# Mutating a minibinder against a Rosistilla arrestin-like protein

The target is an arrestin-like N-terminal domain-containing protein from Rosistilla, possibly a single domain of it.

Target sequence: MISIQLDREEGVYAPGDLLECNWRIGRIGLDEIQSVEASVLWYTEGKGDEDFSVHHFVRVSGEQLRKLGDSYQHSLVTALPMSPLTYDGQLLRIRWCVRLRIFLPNENDTVWQQPFFLGYADSDA

Starting binder sequence: RVYIFDNDDVKIKIYAADNGNQLIIIEDDDGTYAEYQTAEGKTYYAKNDEDLIEEIIRLYEENR

Structure prediction before any mutation:
Amino acid sequence: MISIQLDREEGVYAPGDLLECNWRIGRIGLDEIQSVEASVLWYTEGKGDEDFSVHHFVRVSGEQLRKLGDSYQHSLVTALPMSPLTYDGQLLRIRWCVRLRIFLPNENDTVWQQPFFLGYADSDA
Amino acid sequence: RVYIFDNDDVKIKIYAADNGNQLIIIEDDDGTYAEYQTAEGKTYYAKNDEDLIEEIIRLYEENR
């Protein structure tokens, strides 16, 4: 079982906020995992192929995963940038997420994501 | 800040101001597109209209 949990249940952040994220990989497939890359990144949807830019990441080797065990809760902490913001346009959308990329043998890599919002939201309006 | 994504078929430029105003310029086989959204939620759009695209760009530059 793979889980990604943000420090804010609603997943809403303003530019400059601190984002804290915990992630965990259960007992399934730990022996086969070559490495895990946990990234805070944004990506595009819409016209063109998906493009992305990584703001911050950590990498954990398969050896370290196995040493720490399947109950260990990994963490990632970063201050979020001032731009770009989450964006919903006709042509293009900009999305933020924490992405886990799990590297497996034989090009069987898998990706898990937890989306979040970055922007100046007047949620009280 | 400017982010540029350029491949064989599509060129995308994203201009993102610290105040939350964001301008997107796209060029593809069908032409040039501009889409500008202010932090307050106002949206401006143009396809293949050079004068309007320039006006949208000026509006972004004046308010960033």

All the structures here are predictions, and every statement about binding is inferred from them, with nothing measured.

## The hydrophobic center and the Y87 loop

The binder mutation I14M is predicted to weaken binding, so the starting design remains the parent, the best design so far and the one each mutant is made from. I14, on the binder's second strand, sits against the target's W42, L92 and I94. With methionine there, the binder can no longer be placed reliably. Both side chains are hydrophobic, which suggests that the patch also cares about shape and prefers compact, branched isoleucine to a longer, flexible chain.

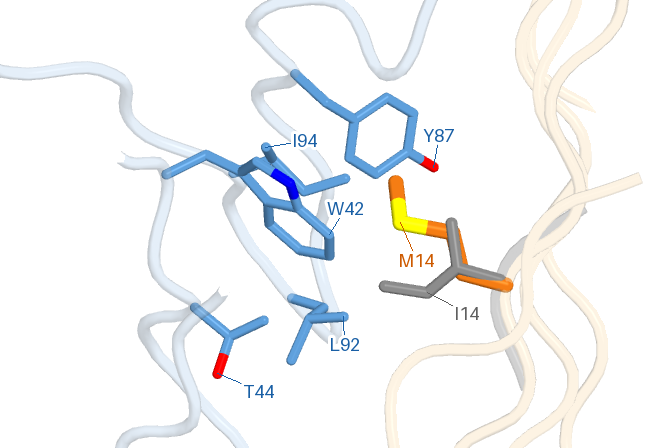
I14M laid onto the parent's pose near target W42, L92 and I94, with the old side chain in gray, the new one in orange and target residues in blue. Dashes in these pictures mark polar contacts in a single prediction; only those that persist from model to model count as bonds in the text.

E35K also makes the binder less likely to bind, by the model. From the fourth strand, E35 hydrogen bonds to the target's Y87 and to the backbone of Q90, while resting against Y87 and G89. The lysine mutant has no dependable docking position. Lysine reverses the charge and cannot accept hydrogen bonds, so it probably cannot hold this loop as a carboxylate does.

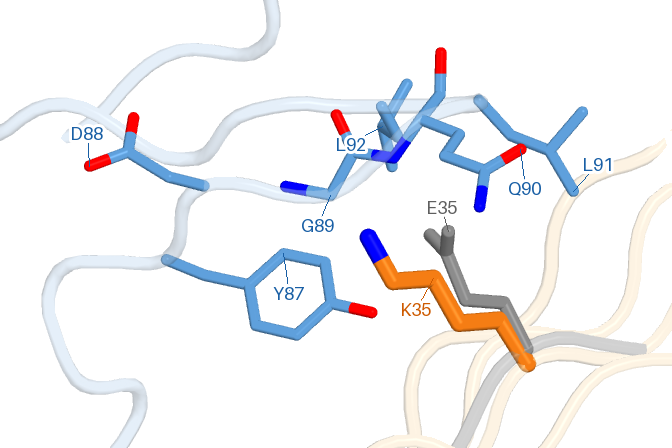
E35K laid onto the parent's pose beside the target stretch from Y87 to L92.

The Q22I mutant is predicted to bind more tightly and becomes the parent. Q22, on the third strand, touches the target's L85 and hydrogen bonds to its backbone. Isoleucine gives that up and lies against the target's Y87. Nearby, binder E35 stops packing against Y87, keeps its hydrogen bond to it, and gains one to the backbone of target L91. The benefit may come from nonpolar cover for the tyrosine ring, from the reseated glutamate, or from both.

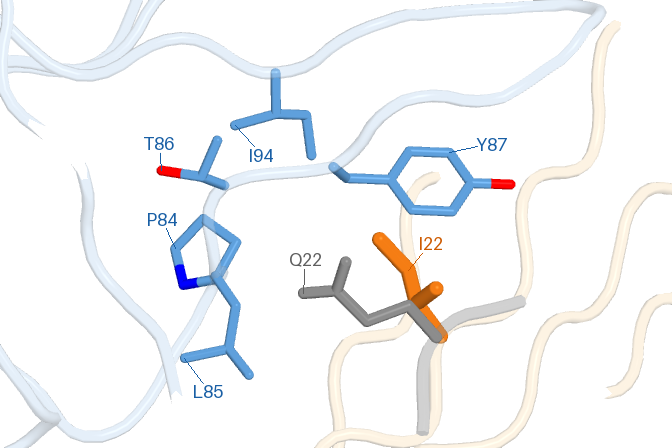
Q22I with target residues P84, L85 and Y87.

## Around K47, Q90 and L91

Y33W is predicted to destabilize the complex and is not kept. Binder Y33 lies against the target's K47 and L91, and tryptophan reaches the same partners. What disappears is the hydrogen bond from E35, on the same binder strand, to the L91 backbone. The larger ring may nudge the target loop away from its best fit.

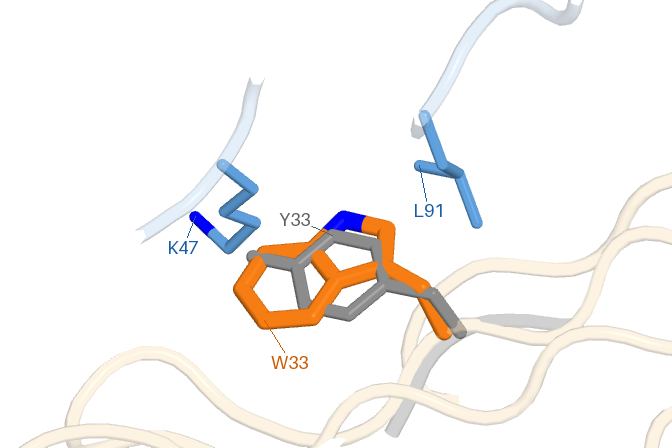
Y33W next to target K47 and L91.

With E35L, predicted binding is far weaker. In this parent, E35 hydrogen bonds to the target's Y87 and the backbones of Q90 and L91, and it nestles against G89, Q90 and L91. Leucine offers similar bulk with no polar group, and the model finds no convincing arrangement for the complex. Filling the space is apparently not enough.

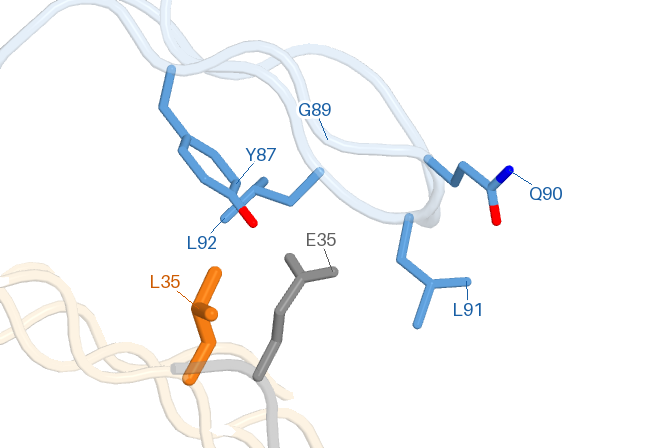
E35L with target Y87, G89, Q90 and L91.

E35D is likewise predicted to weaken binding greatly, and it leaves the binder's position uncertain. Aspartate keeps the charge but is a methylene shorter, so it probably falls short of the target's Y87 and loop backbone. Taken with lysine and leucine, it suggests that this site needs a hydrogen bond acceptor held at the length of glutamate.

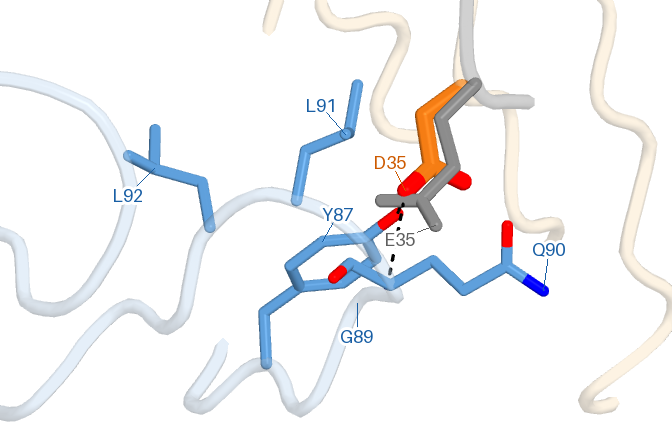
E35D with target Y87, G89, Q90 and L91.

Y45L leaves predicted binding about the same, and the parent keeps its tyrosine. Y45, on the fifth strand, touches the target's L91. Leucine touches Q90 instead, while binder E35 loses its packing against that residue. This position seems able to trade one contact on the loop for another at little cost.

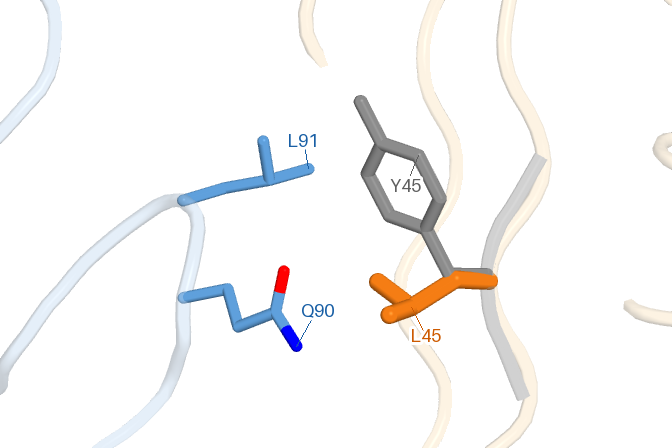
Y45L beside target Q90 and L91.

## The W42 surface

The Y3E mutant is far less likely to bind, by the model. Y3, on the binder's first strand, rests against the target's W42 and P84, and rings such as these make good partners for an aromatic side chain. Glutamate yields no trustworthy pose. The likely trouble is that it removes a broad packing surface and puts a charge beside largely nonpolar residues.

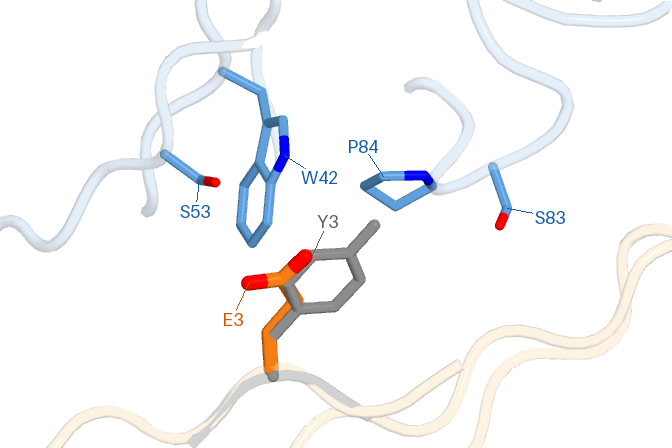
Y3E laid onto the parent's pose near target W42, S83 and P84.

I14R is predicted to destabilize the complex severely. Where isoleucine fits against the target's W42, L92 and I94, arginine leaves the model unsure how the proteins meet. Burying a long, charged side chain there would mean stripping away its water with no acidic partner in return. That would explain a heavier penalty than methionine incurs, although the two mutants have different parents.

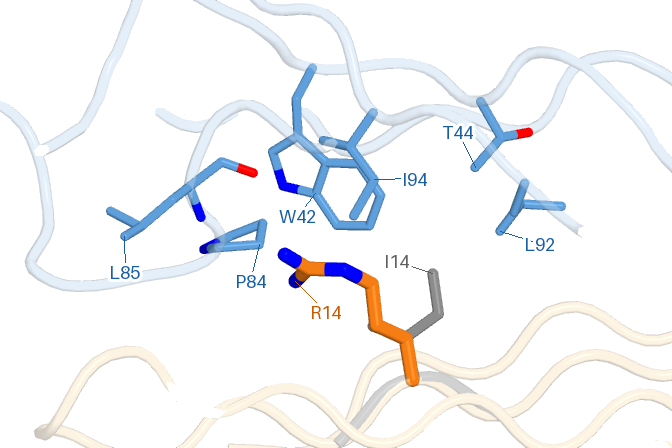
I14R laid onto the parent's pose among target W42, L92 and I94.

## The D49 loop

N7D is predicted to strengthen binding and is carried forward alongside Q22I. N7, in a binder loop, has no consistent contact with the target. Aspartate meets the target's D49 and hydrogen bonds to its backbone. Other contacts appear too: binder V10 against target G48, binder D18 against target M82, and a hydrogen bond from the backbone of binder A16 to target S83.

Charge alone would argue against this mutation, because D7 sits near the target's acidic D49 and D51. A carboxylate is a good acceptor for a backbone amide, however, and that bond, together with the contacts gained elsewhere, plausibly outweighs the repulsion.

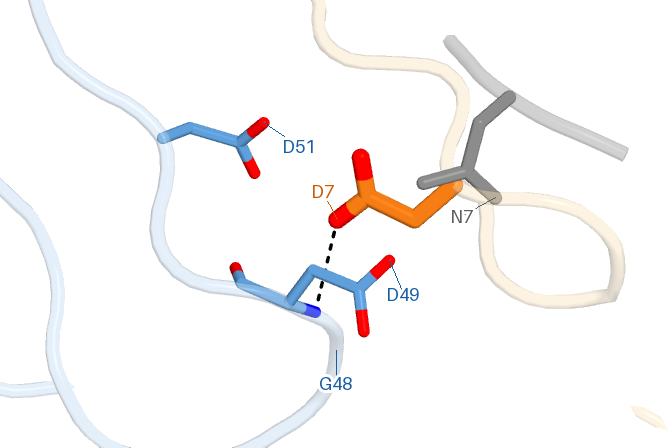
N7D with target G48, D49 and D51.

## The stretch from M82 to L92

The I24M mutant is predicted to bind far more weakly. I24 sits in the middle of the third strand, against the target's Y87 and L92, and with methionine no well-defined complex emerges. As at binder position 14, hydrophobic character does not suffice. Isoleucine's branched shape may matter both for the fit and for supporting the strand.

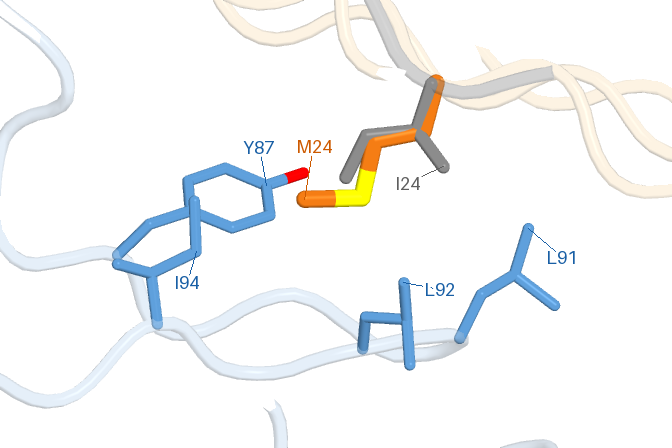
I24M with target Y87, L91, L92 and I94.

D18Q lowers the modelled likelihood of binding, so aspartate stays. Either residue in this binder loop touches the target's M82, and the contacts do not explain the difference. Aspartate often helps shape turns, which makes an effect on the binder's own loop one possibility.

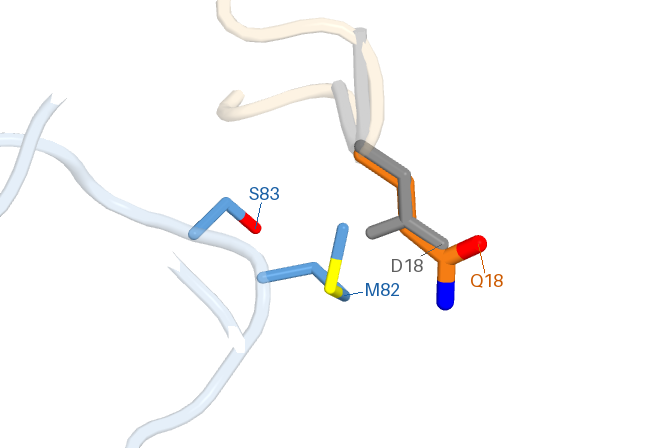
D18Q near target M82 and S83.

I22Q, which restores the starting residue, is predicted to weaken binding. Glutamine leaves the target's Y87 and recovers its packing and backbone hydrogen bond with L85, while binder E35 again leans on Y87. Isoleucine is therefore favored with or without N7D, and it stays. Here a nonpolar contact with the target's tyrosine seems to be worth more than a hydrogen bond to the nearby backbone.

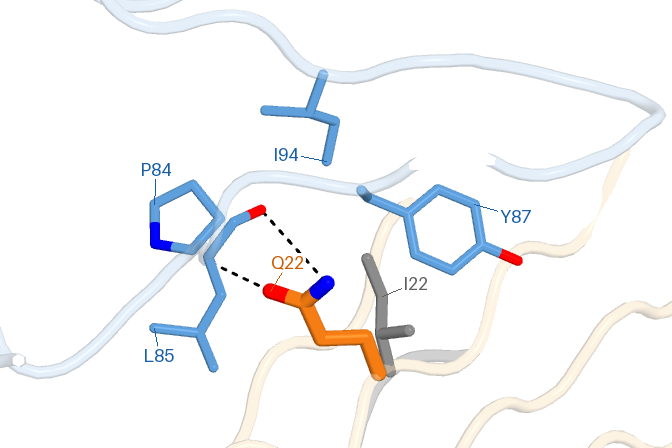
I22Q with target P84, L85 and Y87.

## Across the binder's sheet

K11I is predicted to stabilize the complex and joins Q22I and N7D in the parent. Neither lysine nor isoleucine at this second-strand position makes a lasting contact with the target, and the only gain is that binder D7 now touches target G48. Side chains alternate along a strand, so with binder I12 and I14 facing the target, residue 11 should point away. Isoleucine favors strand structure and may steady the hairpin that carries D7, though the contacts cannot establish that.

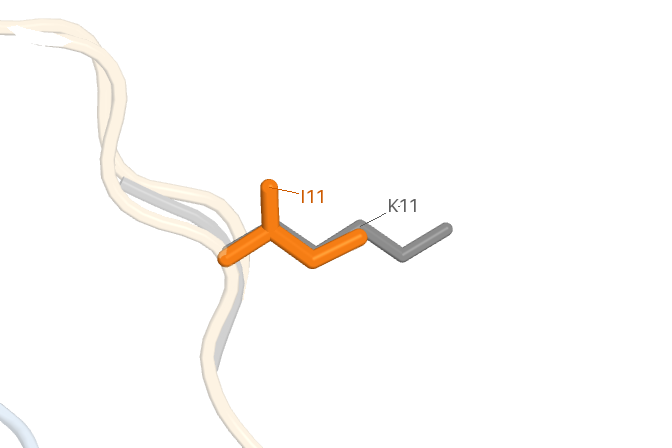
K11I on the binder, with no target residue close enough to be drawn.

Q37T makes no appreciable difference to predicted binding, and glutamine is retained. Q37, on the fourth strand, lies against the target's Y87. Threonine preserves that contact and adds a hydrogen bond to the same residue. The new bond may simply replace one to water, leaving little net gain.

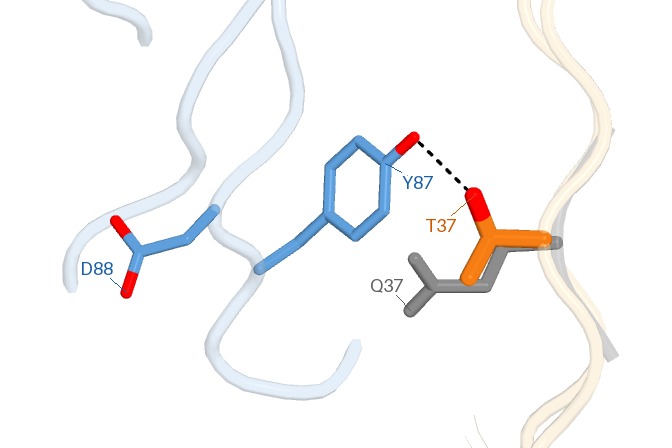
Q37T beside target Y87 and D88.

With Y3L, the binder is predicted to bind much more weakly. Leucine still reaches the target's W42 but loses P84, and a new hydrogen bond from binder R1 to the backbone of target S83 does not make up the difference. Since a nonpolar replacement fares badly here just as glutamate does, the position probably needs the breadth of the tyrosine ring to span both partners.

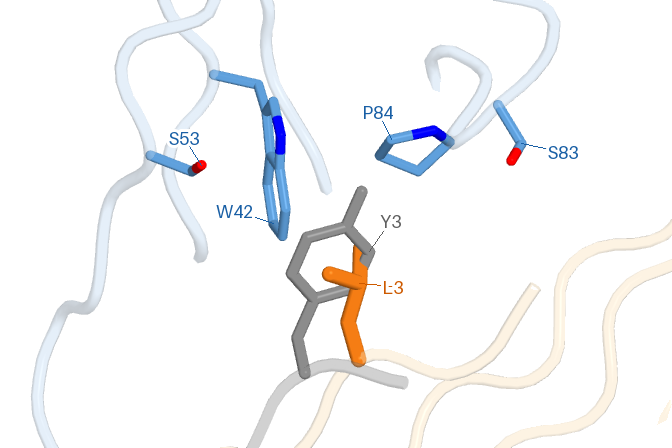
Y3L with target W42, S83 and P84.

Y33W, now in the parent carrying N7D and K11I, is again predicted to destabilize the complex. Tyrosine touches the target's K47 and L91, whereas this time tryptophan keeps only L91. Binder D7 and V10 also lose touch with target G48. The lost contacts differ between the two backgrounds, but both results fit a ring too bulky to sit between these target loops without disturbing one of them.

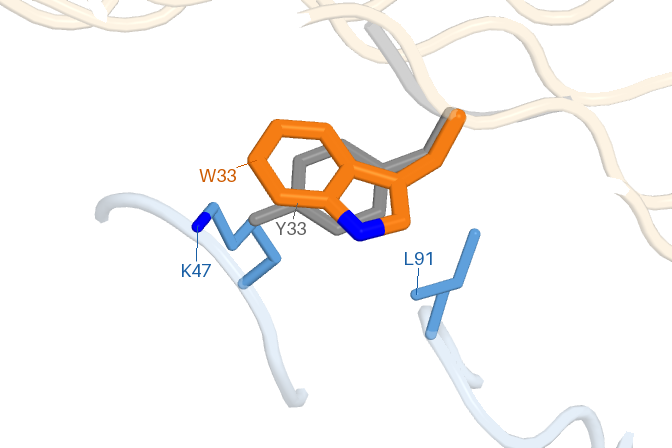
Y33W in the current parent, with target K47 and L91.

## The whole interface

The best design carries N7D+K11I+Q22I. It is predicted to bind far more tightly than the starting binder, and its interface is modelled with confidence.

Final binder sequence: RVYIFDDDDVIIKIYAADNGNILIIIEDDDGTYAEYQTAEGKTYYAKNDEDLIEEIIRLYEENR

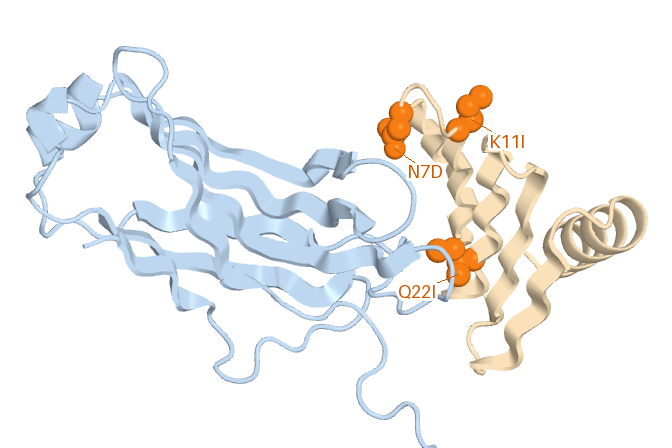
The final complex, with the target in pale blue, the binder in pale orange and the side chains changed by N7D+K11I+Q22I as orange spheres.

The predictions favor a binder sheet that lays closely fitting nonpolar side chains across the target's W42, P84, Y87, L92 and I94. That means tyrosine at binder position 3 to span W42 and P84, isoleucine at 14 and 24 in the center, and isoleucine at 22 against Y87. Binder F5, I12 and I26 extend this surface and D28 forms a salt bridge with target K47, but no mutant tests their importance.

Around that center, the model prefers carboxylates that reach the backbone of the target's loops: glutamate at binder position 35 for the Y87 to L91 loop, and aspartate at 7 for the D49 loop, despite the like charges nearby. It also prefers tyrosine to tryptophan at 33, aspartate to glutamine at 18, and isoleucine to lysine at 11, away from the interface. Positions 37 and 45 each tolerate the one replacement tried.

The changes to avoid, by these predictions, are a charge at binder position 3 or 14, loss of the ring at 3, methionine in place of the central isoleucines, extra bulk at 33, and any shortening, removal or reversal of the acidic group at 35.